# Designing a small binder for carbon monoxide dehydrogenase subunit G

The target is carbon monoxide dehydrogenase subunit G from Corynebacterium.

Target sequence: MSKSAELTRTIDLPLDKVHEIASSETYLLTVDNASTSKLVVTEAEREVNADGSVYARVVAAREKDDGSAGFSMEQTSDITAIEDDGFTSTTVTPLPKGMGTMTVVMAYTRAGESSATVNAEIIAEVGIPLLGGKIAKKLVESADKTVDDGLERILRLAAE

Starting binder sequence: SEEDEEIEEEIEAFFVDLRAELKRKARAMYEKAKEEGDEEKVEEIIREYRRLKPILKDMPLFFYYMFVARFQ

A model of the two together, with the target as the first chain:
């Protein structure tokens, strides 16, 4: 079952700065410092392609009380080069047990010298019979926090 | 924060209700199939319930790390 939502935001940074941070090792390969998460990054890779696009993959896991690896999450990101005063970031997070995906597409467009418009599309695909539609609906209903947290993190990193 | 605690409570309640709904529906489908003598359907219902149960155990953690703990 698939559900989607769209939202629009503004971020008060020049487009080139947003792209620099959103494609950076820090943004793509580490857990947000504002997080209270106990997840530790266990796998990380980033590639800058010849056309200027960036690929990243991260796996983070929570250590169980007995020291073994517990719950884990994987996320991949594809960030285009800036073209026509815009770029797109696509982030895919698989659901547990391969039962679907959550995809966030962030389309950034220059709005002025010091700002950009962000169009976000959140797509939840849940392959669970009977219950997949409810789960997908809940995922997209909660997704504005994910978008806002990501933009807030870009602003924090820009201020460092 | 208060927002994070509220979201965490919503996630927990949502999945408590969802697991209860799965159990109720599976039981009703099993009883009907058994009453009708449809043994192929009975086996299918049992198999699906056993497959879904561990998935629903991990899903609240996924929601927590996506929306509360800011895994990005």
């Amino acid at each position: 079952m698939s559900k989607s939502a769209e939202l629009t935001r503004t971020i008060d940074l020049p487009l080139d700065k947003v792209h620099e941070i959103a494609s950076s090792e820090t943004y793509l390969l580490t857990v947000d410092n504002a997080s209270t998460s106990k997840l530790v990054v266990t796998e990380a890779e980033r590639e800058v392609n010849a056309d200027g696009s960036v690929y990243a993959r991260v796996v983070a896991a929570r250590e169980k009380d007995d020291g073994s690896a517990g719950f884990s999450m994987e996320q991949t990101s594809d960030i285009t080069a800036i073209e026509d005063d815009g770029f797109t970031s696509t982030t895919v997070t698989p659901l547990p047990k391969g039962m679907g995906t959550m995809t966030v597409v962030m389309a950034y467009t220059r709005a002025g010298e010091s700002s950009a418009t962000v169009n976000a599309e959140i797509i939840a695909e849940v392959g669970i019979p009977l219950l997949g539609g409810k789960i997908a609906k809940k995922l997209v209903e909660s997704a504005d926090k994910t978008v806002d947290d990501g933009l807030e993190r870009i602003l924090r990193l820009a201020a460092e | 924060s208060e927002e994070d605690e509220e979201i965490e409570e919503e996630i927990e309640a949502f999945f408590v209700d969802l697991r209860a709904e799965l159990k109720r529906k599976a039981r009703a489908m099993y009883e009907k199939a058994k009453e009708e003598g449809d043994e192929e359907k009975v086996e299918e219902i049992i198999r699906e319930y056993r497959r879904l149960k561990p998935i629903l155990k991990d899903m609240p953690l996924f929601f927590y790390y996506m929306f509360v703990a800011r895994f990005q």

All structures and binding effects described here are computed predictions, not measurements.

Trial 1. The starting binder is our first reference, and the change is phenylalanine 62 to tyrosine. In the binder's second helix, Phe62 lies against the target's Met73, Thr93, Leu95, Pro96 and Leu139. Were the binder to take on this change, the predicted result would be a large loss of binding. Tyrosine reaches the target's Phe71 but loses Thr93 and Leu139, probably because its hydroxyl fits poorly in this greasy pocket. The reference stays.

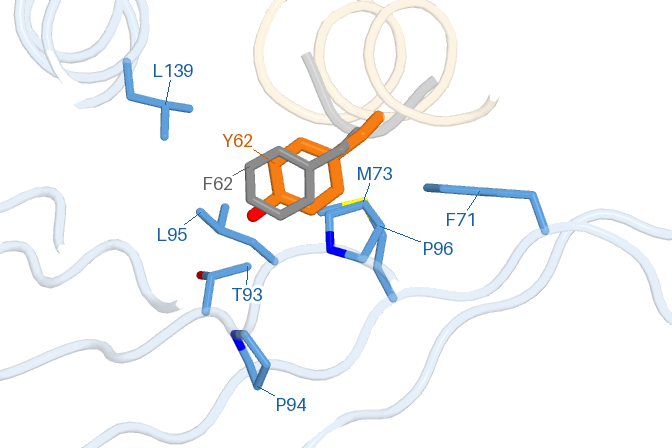
Phenylalanine 62 to tyrosine, with the old side chain gray, the new one orange, and target residues including Met73, Leu95 and Leu139 blue. Throughout, dashed lines are the polar contacts of just the one model drawn; the description keeps to bonds found in a majority of the models.

Trial 2. Proline 54 to aspartate alters a second-helix residue that only grazes the target's Lys97. This change is predicted to benefit binding. Asp54 makes both a salt bridge and a backbone hydrogen bond with Lys97, so pairing that charge is a likely source of the gain. This design becomes the reference.

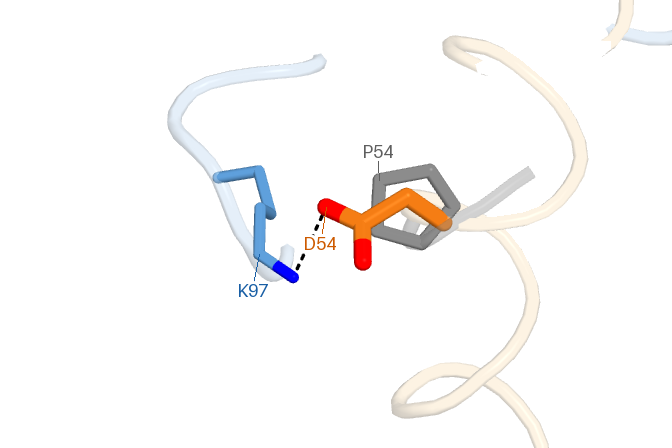
Proline 54 to aspartate, beside the target's Lys97.

Trial 3. Aspartate 4 to phenylalanine comes with phenylalanine 62 to methionine. Asp4, in the first helix, forms a salt bridge with the target's Lys145, while Phe62 fills its pocket. Our model estimates that the pair diminishes binding. Phe4 rests on the target's Asn33 and Thr36, and the binder's Glu3 takes over the bridge. Met62 loses the target's Met73, Thr93 and Leu139. An underfilled pocket is a plausible cause, though the two effects cannot be separated. Neither change is kept.

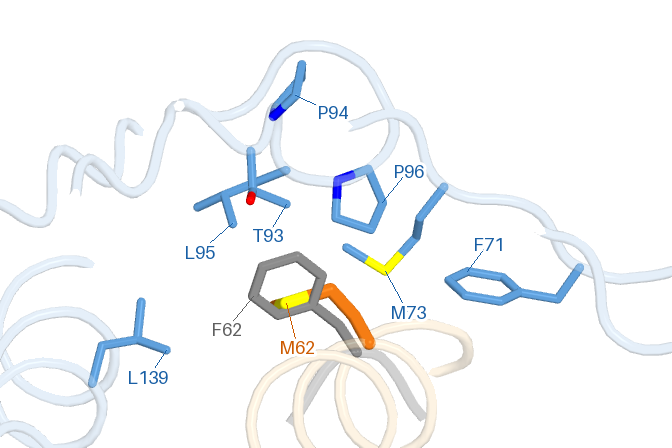
Phenylalanine 62 to methionine, among the target's Phe71, Met73, Leu95, Pro96 and Leu139.

Trial 4. Arginine 50 to lysine affects a second-helix position with no lasting target contact. The variant is predicted to bind neither more strongly nor more weakly than the reference. Lysine also stays clear of the target and preserves the charge, which probably explains the tie. Arginine remains.

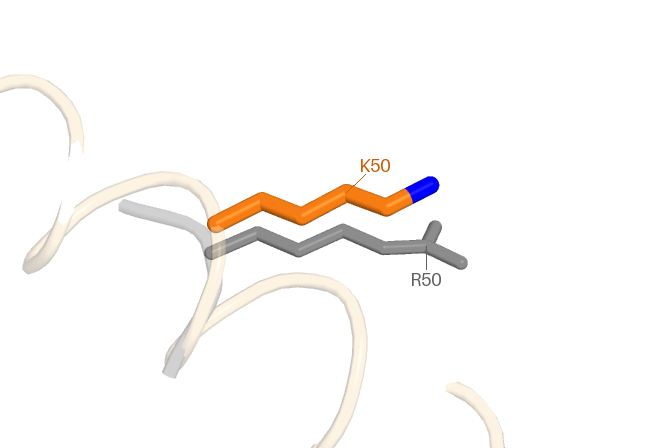
Arginine 50 to lysine, with no target residue near enough to show.

Trial 5. The changes are isoleucine 7 to threonine and alanine 69 to histidine. Ile7, in the first helix, leans on the target's Lys145. Ala69, ending the second, skims the target's loop at Val31, Asp32, Ser35 and Ser37. Once both are introduced, the modelled interaction strengthens. Thr7 only brushes Lys145, while His69 lies against Ser37 and Leu39 and makes a backbone hydrogen bond to Ser35. The larger side chain may fill spare room, but the credit belongs to the pair. Both enter the reference.

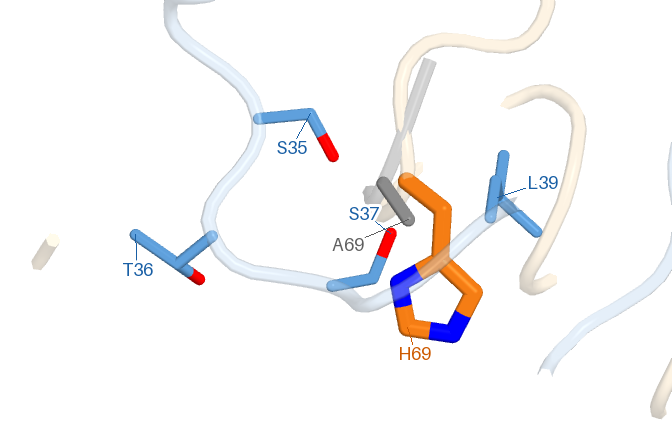
Alanine 69 to histidine, by the target's Ser35, Thr36, Ser37 and Leu39.

Trial 6. Aspartate 4 to glutamate is combined with leucine 56 to alanine. Asp4 pairs with the target's Lys145, and Leu56, in the second helix, touches the target's Leu131. The combination is expected to weaken binding greatly. Glu4 trades the salt bridge for a hydrogen bond to the target's Thr36, and Ala56 loses hold of Leu131. Either loss could contribute, and both changes are dropped.

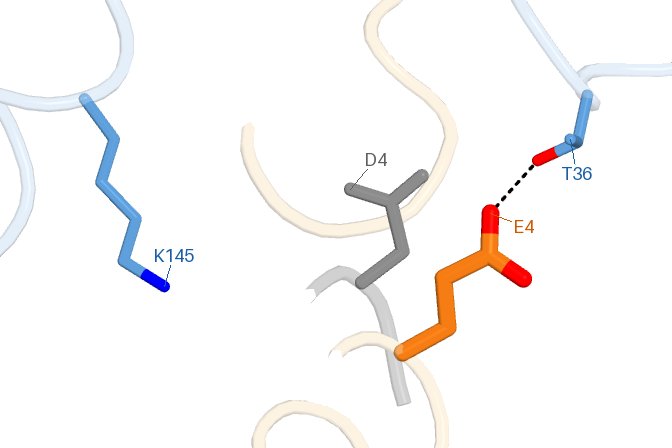
Aspartate 4 to glutamate, near the target's Thr36 and Lys145.

Trial 7. Phenylalanine 71 to glutamate and glutamine 72 to serine alter the binder's tail. Its Phe71 covers Val58, Ala60, Met73 and Gln75 on the target's strands, while Gln72 brushes Tyr27 and Gln75. Were the binder to adopt both, a loss of binding would be expected. Neither new residue holds a contact, and the binder's His69 lets go of the target's Ser35 and Ser37. Replacing a ring with a charge may release the tail from this largely nonpolar surface. The reference stands.

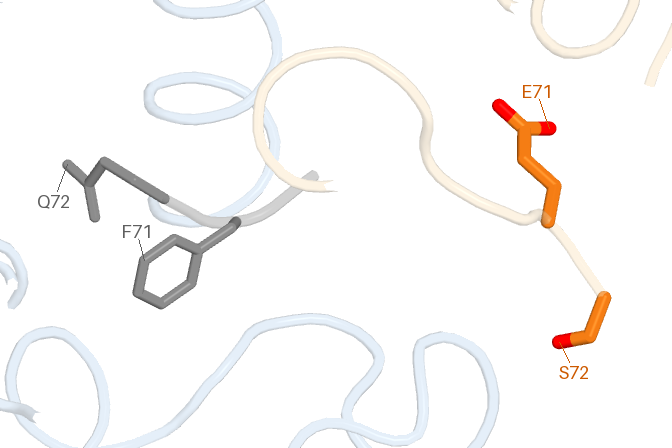
Phenylalanine 71 to glutamate and glutamine 72 to serine, with the old binder overlaid on the new pose and no target residue close enough to draw.

Trial 8. Phenylalanine 14 to tryptophan and leucine 22 to glutamate both fall in the first helix. Phe14 rests on Lys134, Ile135 and Lys138 of a target helix, and Leu22 on its Leu131. Together they are predicted to be highly detrimental to binding. Both replacements keep those partners, but the binder's Leu18 and Phe63 lose Ile135. The bulkier ring may displace its neighbors, or the new charge may sit badly against leucine. Neither is retained.

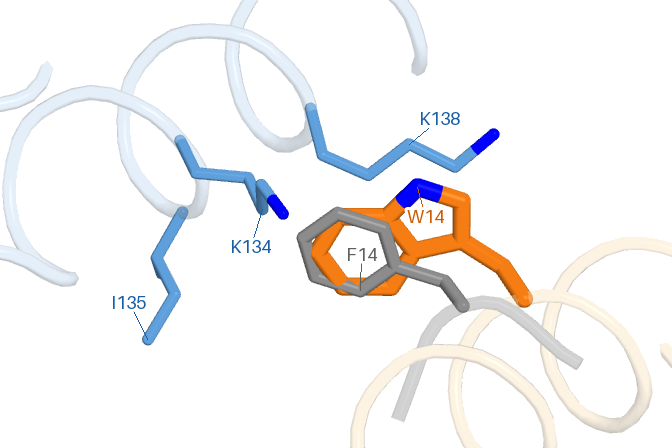
Phenylalanine 14 to tryptophan, against the target's Lys134, Ile135 and Lys138.

Trial 9. Methionine 59 to lysine changes a second-helix residue in contact with the target's Pro96 and Ile135. Our model estimates that this sharply diminishes binding. Lysine holds neither contact, and the binder's Ile55 loses the target's Ile128. A charged tip is costly to bury, so this spot probably needs a nonpolar side chain. Methionine stays.

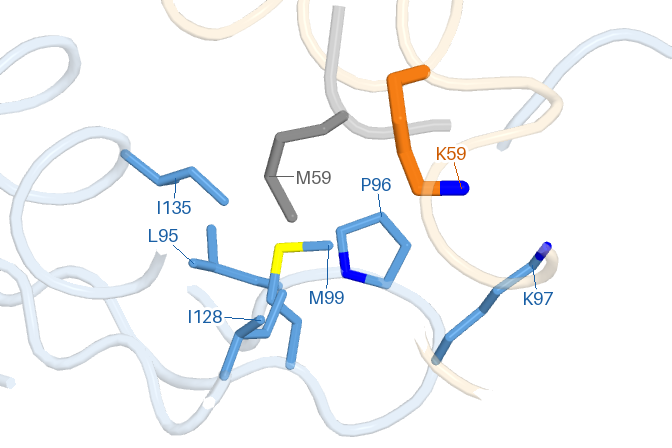
Methionine 59 to lysine, near the target's Pro96, Ile128 and Ile135.

Trial 10. Glutamate 48 to leucine joins tyrosine 65 to aspartate, both in the second helix. Glu48 hardly reaches the target's Pro129. Tyr65 lies across the target's Leu39, Ala61, Arg62, Phe71 and Met73, hydrogen bonding to its backbone. This variant is predicted to be a stronger binder than the reference. Leu48 settles on Pro129, and the binder's Met29 and Leu52 gain the adjacent Leu130. Asp65 keeps Leu39 and Met73 and forms a salt bridge with Arg62. Better nonpolar packing, the new charge pair, or both may be responsible. The variant becomes the reference.

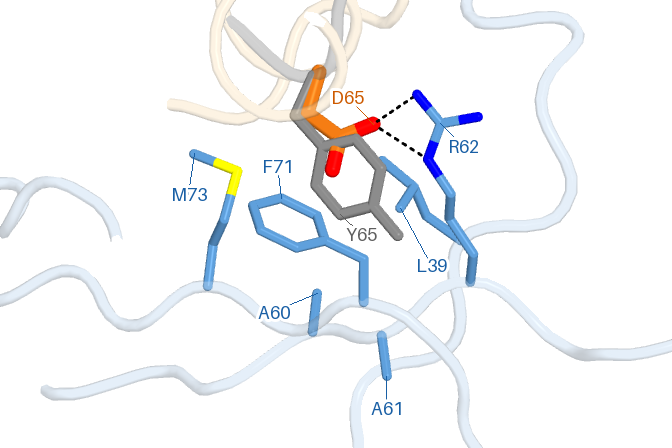
Tyrosine 65 to aspartate, with the target's Leu39, Arg62, Phe71 and Met73.

Trial 11. Aspartate 58 to methionine accompanies glutamine 72 to serine. Asp58, in the second helix, touches the target's Phe71 and Pro96 and pairs with its Lys97, while the tail's Gln72 makes only glancing contacts. Once these changes are introduced, the modelled interaction persists about as before. Met58 lies against Pro96 and Lys97, and Ser72 remains marginal. Both Asp58's bridge to Lys97 and Asp54's disappear, so nonpolar contact may be compensating. The reference is unchanged.

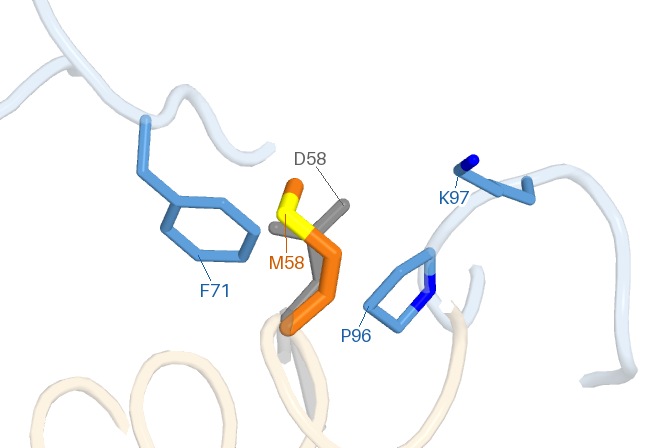
Aspartate 58 to methionine, beside the target's Phe71, Pro96 and Lys97.

Trial 12. The changes are leucine 18 to methionine and aspartate 65 to glutamate. Leu18, in the first helix, contacts the target's Leu131, Lys134 and Ile135, while Asp65 pairs with the target's Arg62. They are expected to leave binding much as it is. Met18 keeps only Lys134. Glu65 retains the target's Leu39 and Met73 but exchanges the bridge for a hydrogen bond to Ser37. New contacts from the binder's Lys25 to the target's Leu130 may offset the losses. Neither change is carried forward.

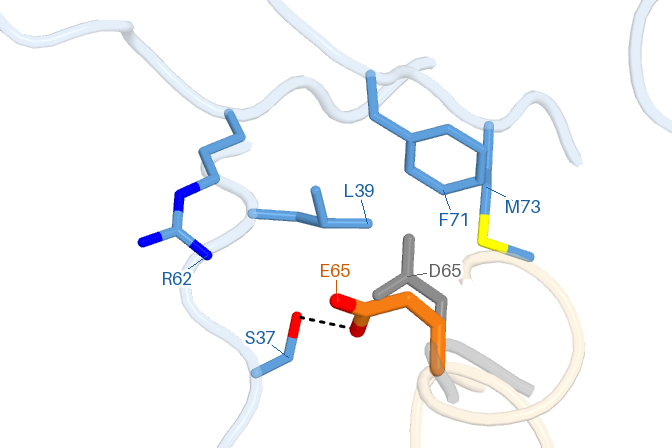
Aspartate 65 to glutamate, near the target's Ser37, Leu39, Arg62 and Met73.

Trial 13. Phenylalanine 62 to aspartate replaces the ring seated among the target's Phe71, Met73, Thr93, Leu95, Pro96 and Leu139. Were the binder to take this on, the computed result would be a severe loss of binding. Aspartate touches only Phe71 and Pro96, presumably being too short and too polar for the pocket. Like tyrosine and methionine, it fails to reach Thr93 and Leu139. Phenylalanine stays.

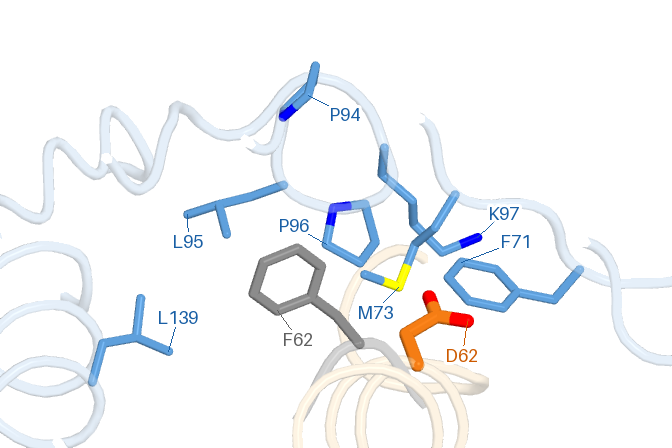
Phenylalanine 62 to aspartate, among the target's Phe71, Met73, Leu95, Pro96 and Leu139.

Trial 14. Glutamate 21 to glycine removes a first-helix side chain that lies along the target's Lys134 and forms a salt bridge with it. The change is predicted to be roughly neutral for binding. Glycine makes no steady contact, while the binder's Lys25 and Leu52 pick up the target's Leu130 and Leu131, respectively. The bridge may be worth little, as is common where water competes for the charges. The reference keeps glutamate.

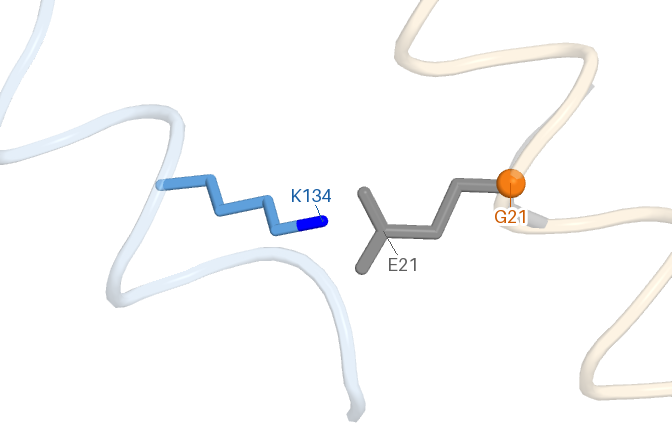
Glutamate 21 to glycine, next to the target's Lys134.

Trial 15. Phenylalanine 67 to tyrosine acts late in the second helix. Phe67 contacts the target's Met102, Leu139, Ser142 and Thr146, with a backbone hydrogen bond to Lys145. Our model estimates essentially no change in binding. Tyrosine gives up Met102 and Thr146 but keeps Leu139, Ser142 and the backbone bond, and also leans on Lys145. Preserving the ring is apparently enough here. The reference stands.

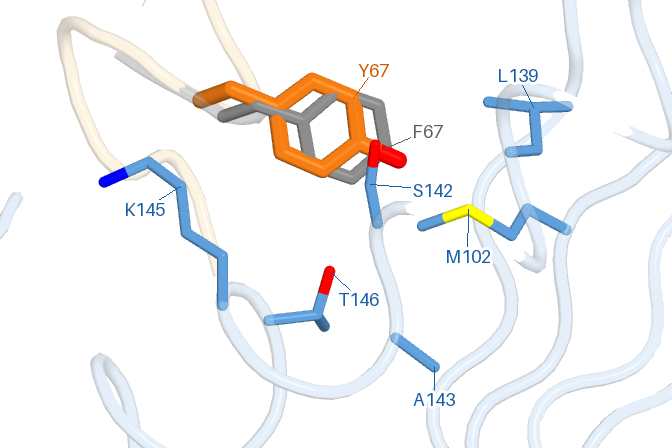
Phenylalanine 67 to tyrosine, with the target's Met102, Leu139, Ser142 and Lys145.

Trial 16. Leucine 56 to phenylalanine enlarges a second-helix residue that touches the target's Leu131. The variant is predicted to bind more weakly than the reference. Phe56 still touches Leu131, but the binder's Leu52 loses the target's Leu130. The contacts explain little, though crowding is possible. Taken with the alanine variant, this hints that leucine's size suits the site, and leucine remains.

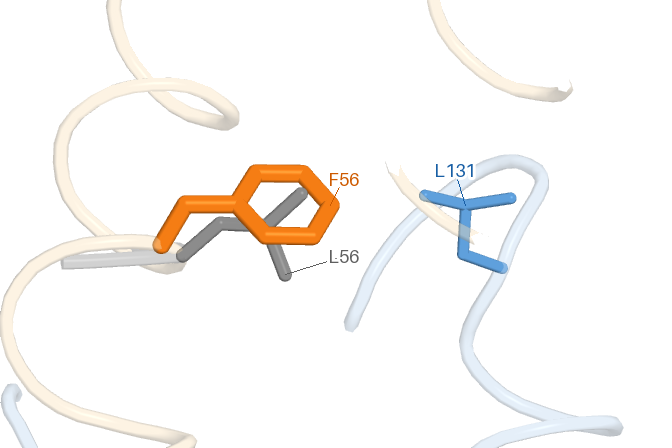
Leucine 56 to phenylalanine, against the target's Leu131.

Trial 17. Phenylalanine 71 to serine is paired with glutamine 72 to asparagine. In the tail, Phe71 covers the target's Val58, Ala60, Met73 and Gln75, and Gln72 is only loosely engaged. Once both are introduced, the predicted interaction weakens. Ser71 merely skims the target's Leu39 and Met73, although Asn72 gains a hydrogen bond to Gln75. As in trial 7, losing the ring is the likelier cause, but it is not tested alone. Both changes are discarded.

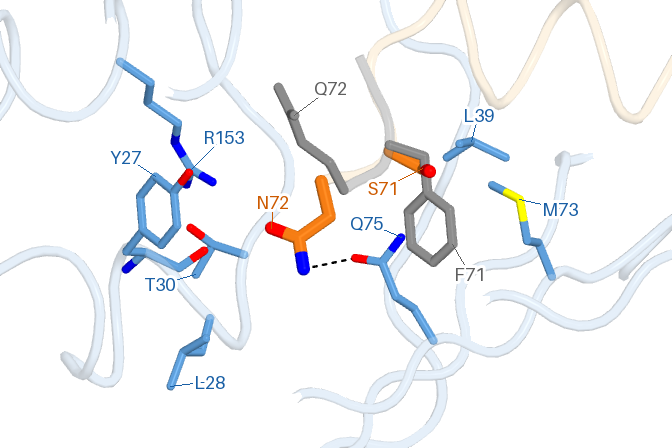
Phenylalanine 71 to serine and glutamine 72 to asparagine, near the target's Tyr27, Leu39, Met73 and Gln75.

Trial 18. Phenylalanine 67 to glutamate replaces the ring that meets the target's Met102, Leu139, Ser142 and Thr146. This is expected to weaken binding. Glu67 hydrogen bonds to Ser142 and keeps the backbone bond to the target's Lys145, but loses the other three partners. Since tyrosine is tolerated and retains Leu139, a ring against that leucine seems to matter more than an added polar bond. Phenylalanine stays.

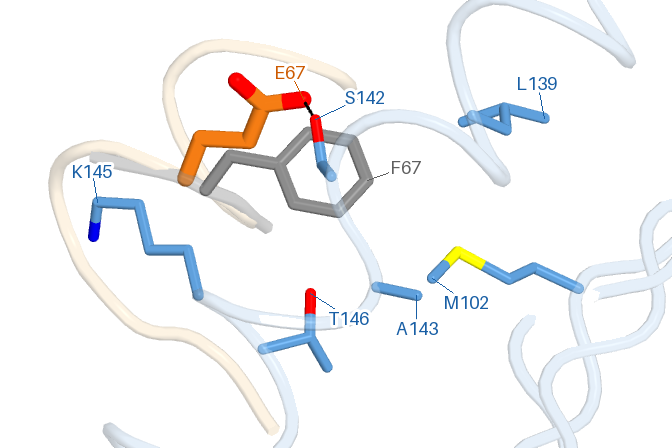
Phenylalanine 67 to glutamate, with the target's Met102, Leu139, Ser142 and Lys145.

Trial 19. Phenylalanine 14 to methionine comes with methionine 29 to alanine, both in the first helix. Phe14 now rests on the target's Lys138, and Met29 on its Leu130. Were the binder to take on both, a large loss of binding would be predicted. Met14 keeps Lys138, but Ala29 makes no steady contact, and the binder's Leu22 and Leu52 lose Leu131 and Leu130, respectively. Packing around these two target leucines seems to loosen, though either change could be responsible. Neither is kept.

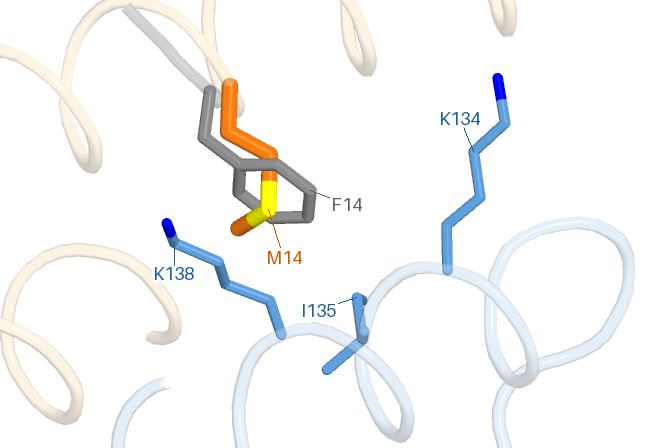
Phenylalanine 14 to methionine, by the target's Lys134, Ile135 and Lys138.

The best design overall is the one from trial 10, predicted with a confident interface to bind far better than the starting binder. It carries isoleucine 7 to threonine, glutamate 48 to leucine, proline 54 to aspartate, tyrosine 65 to aspartate and alanine 69 to histidine.

Final binder sequence: SEEDEETEEEIEAFFVDLRAELKRKARAMYEKAKEEGDEEKVEEIIRLYRRLKDILKDMPLFFYDMFVHRFQ

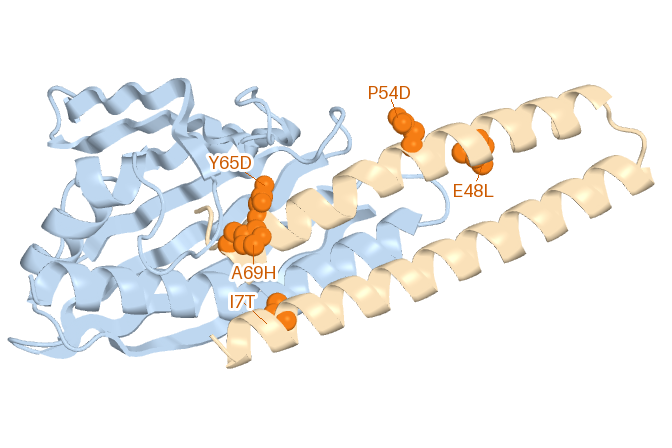
The final complex, with the target pale blue, the binder pale orange, and side chains that differ from the start as orange spheres.

For this target, the predictions favor a nonpolar core on the binder's second helix. That means phenylalanine at 62 for the pocket around the target's Met73, Leu95 and Leu139, methionine at 59 against Pro96 and Ile135, and an aromatic ring at 67. Paired changes also support phenylalanine at binder positions 14 and 71, and nonpolar side chains at 22, 29 and 48 along the target's Pro129 to Leu131, where leucine suits position 56.

Around that core, the predictions favor the binder's Asp54 facing the target's Lys97. Asp65 facing Arg62 and His69 beside Ser35 and Ser37 also belong to improved designs, though neither is tested alone. Binder positions 21, 50 and probably 58 and 72 are more forgiving. The changes to avoid are charges at 59, 62 or 67, even a hydroxyl on the ring at 62, extra bulk at 56, and probably loss of the ring at 71.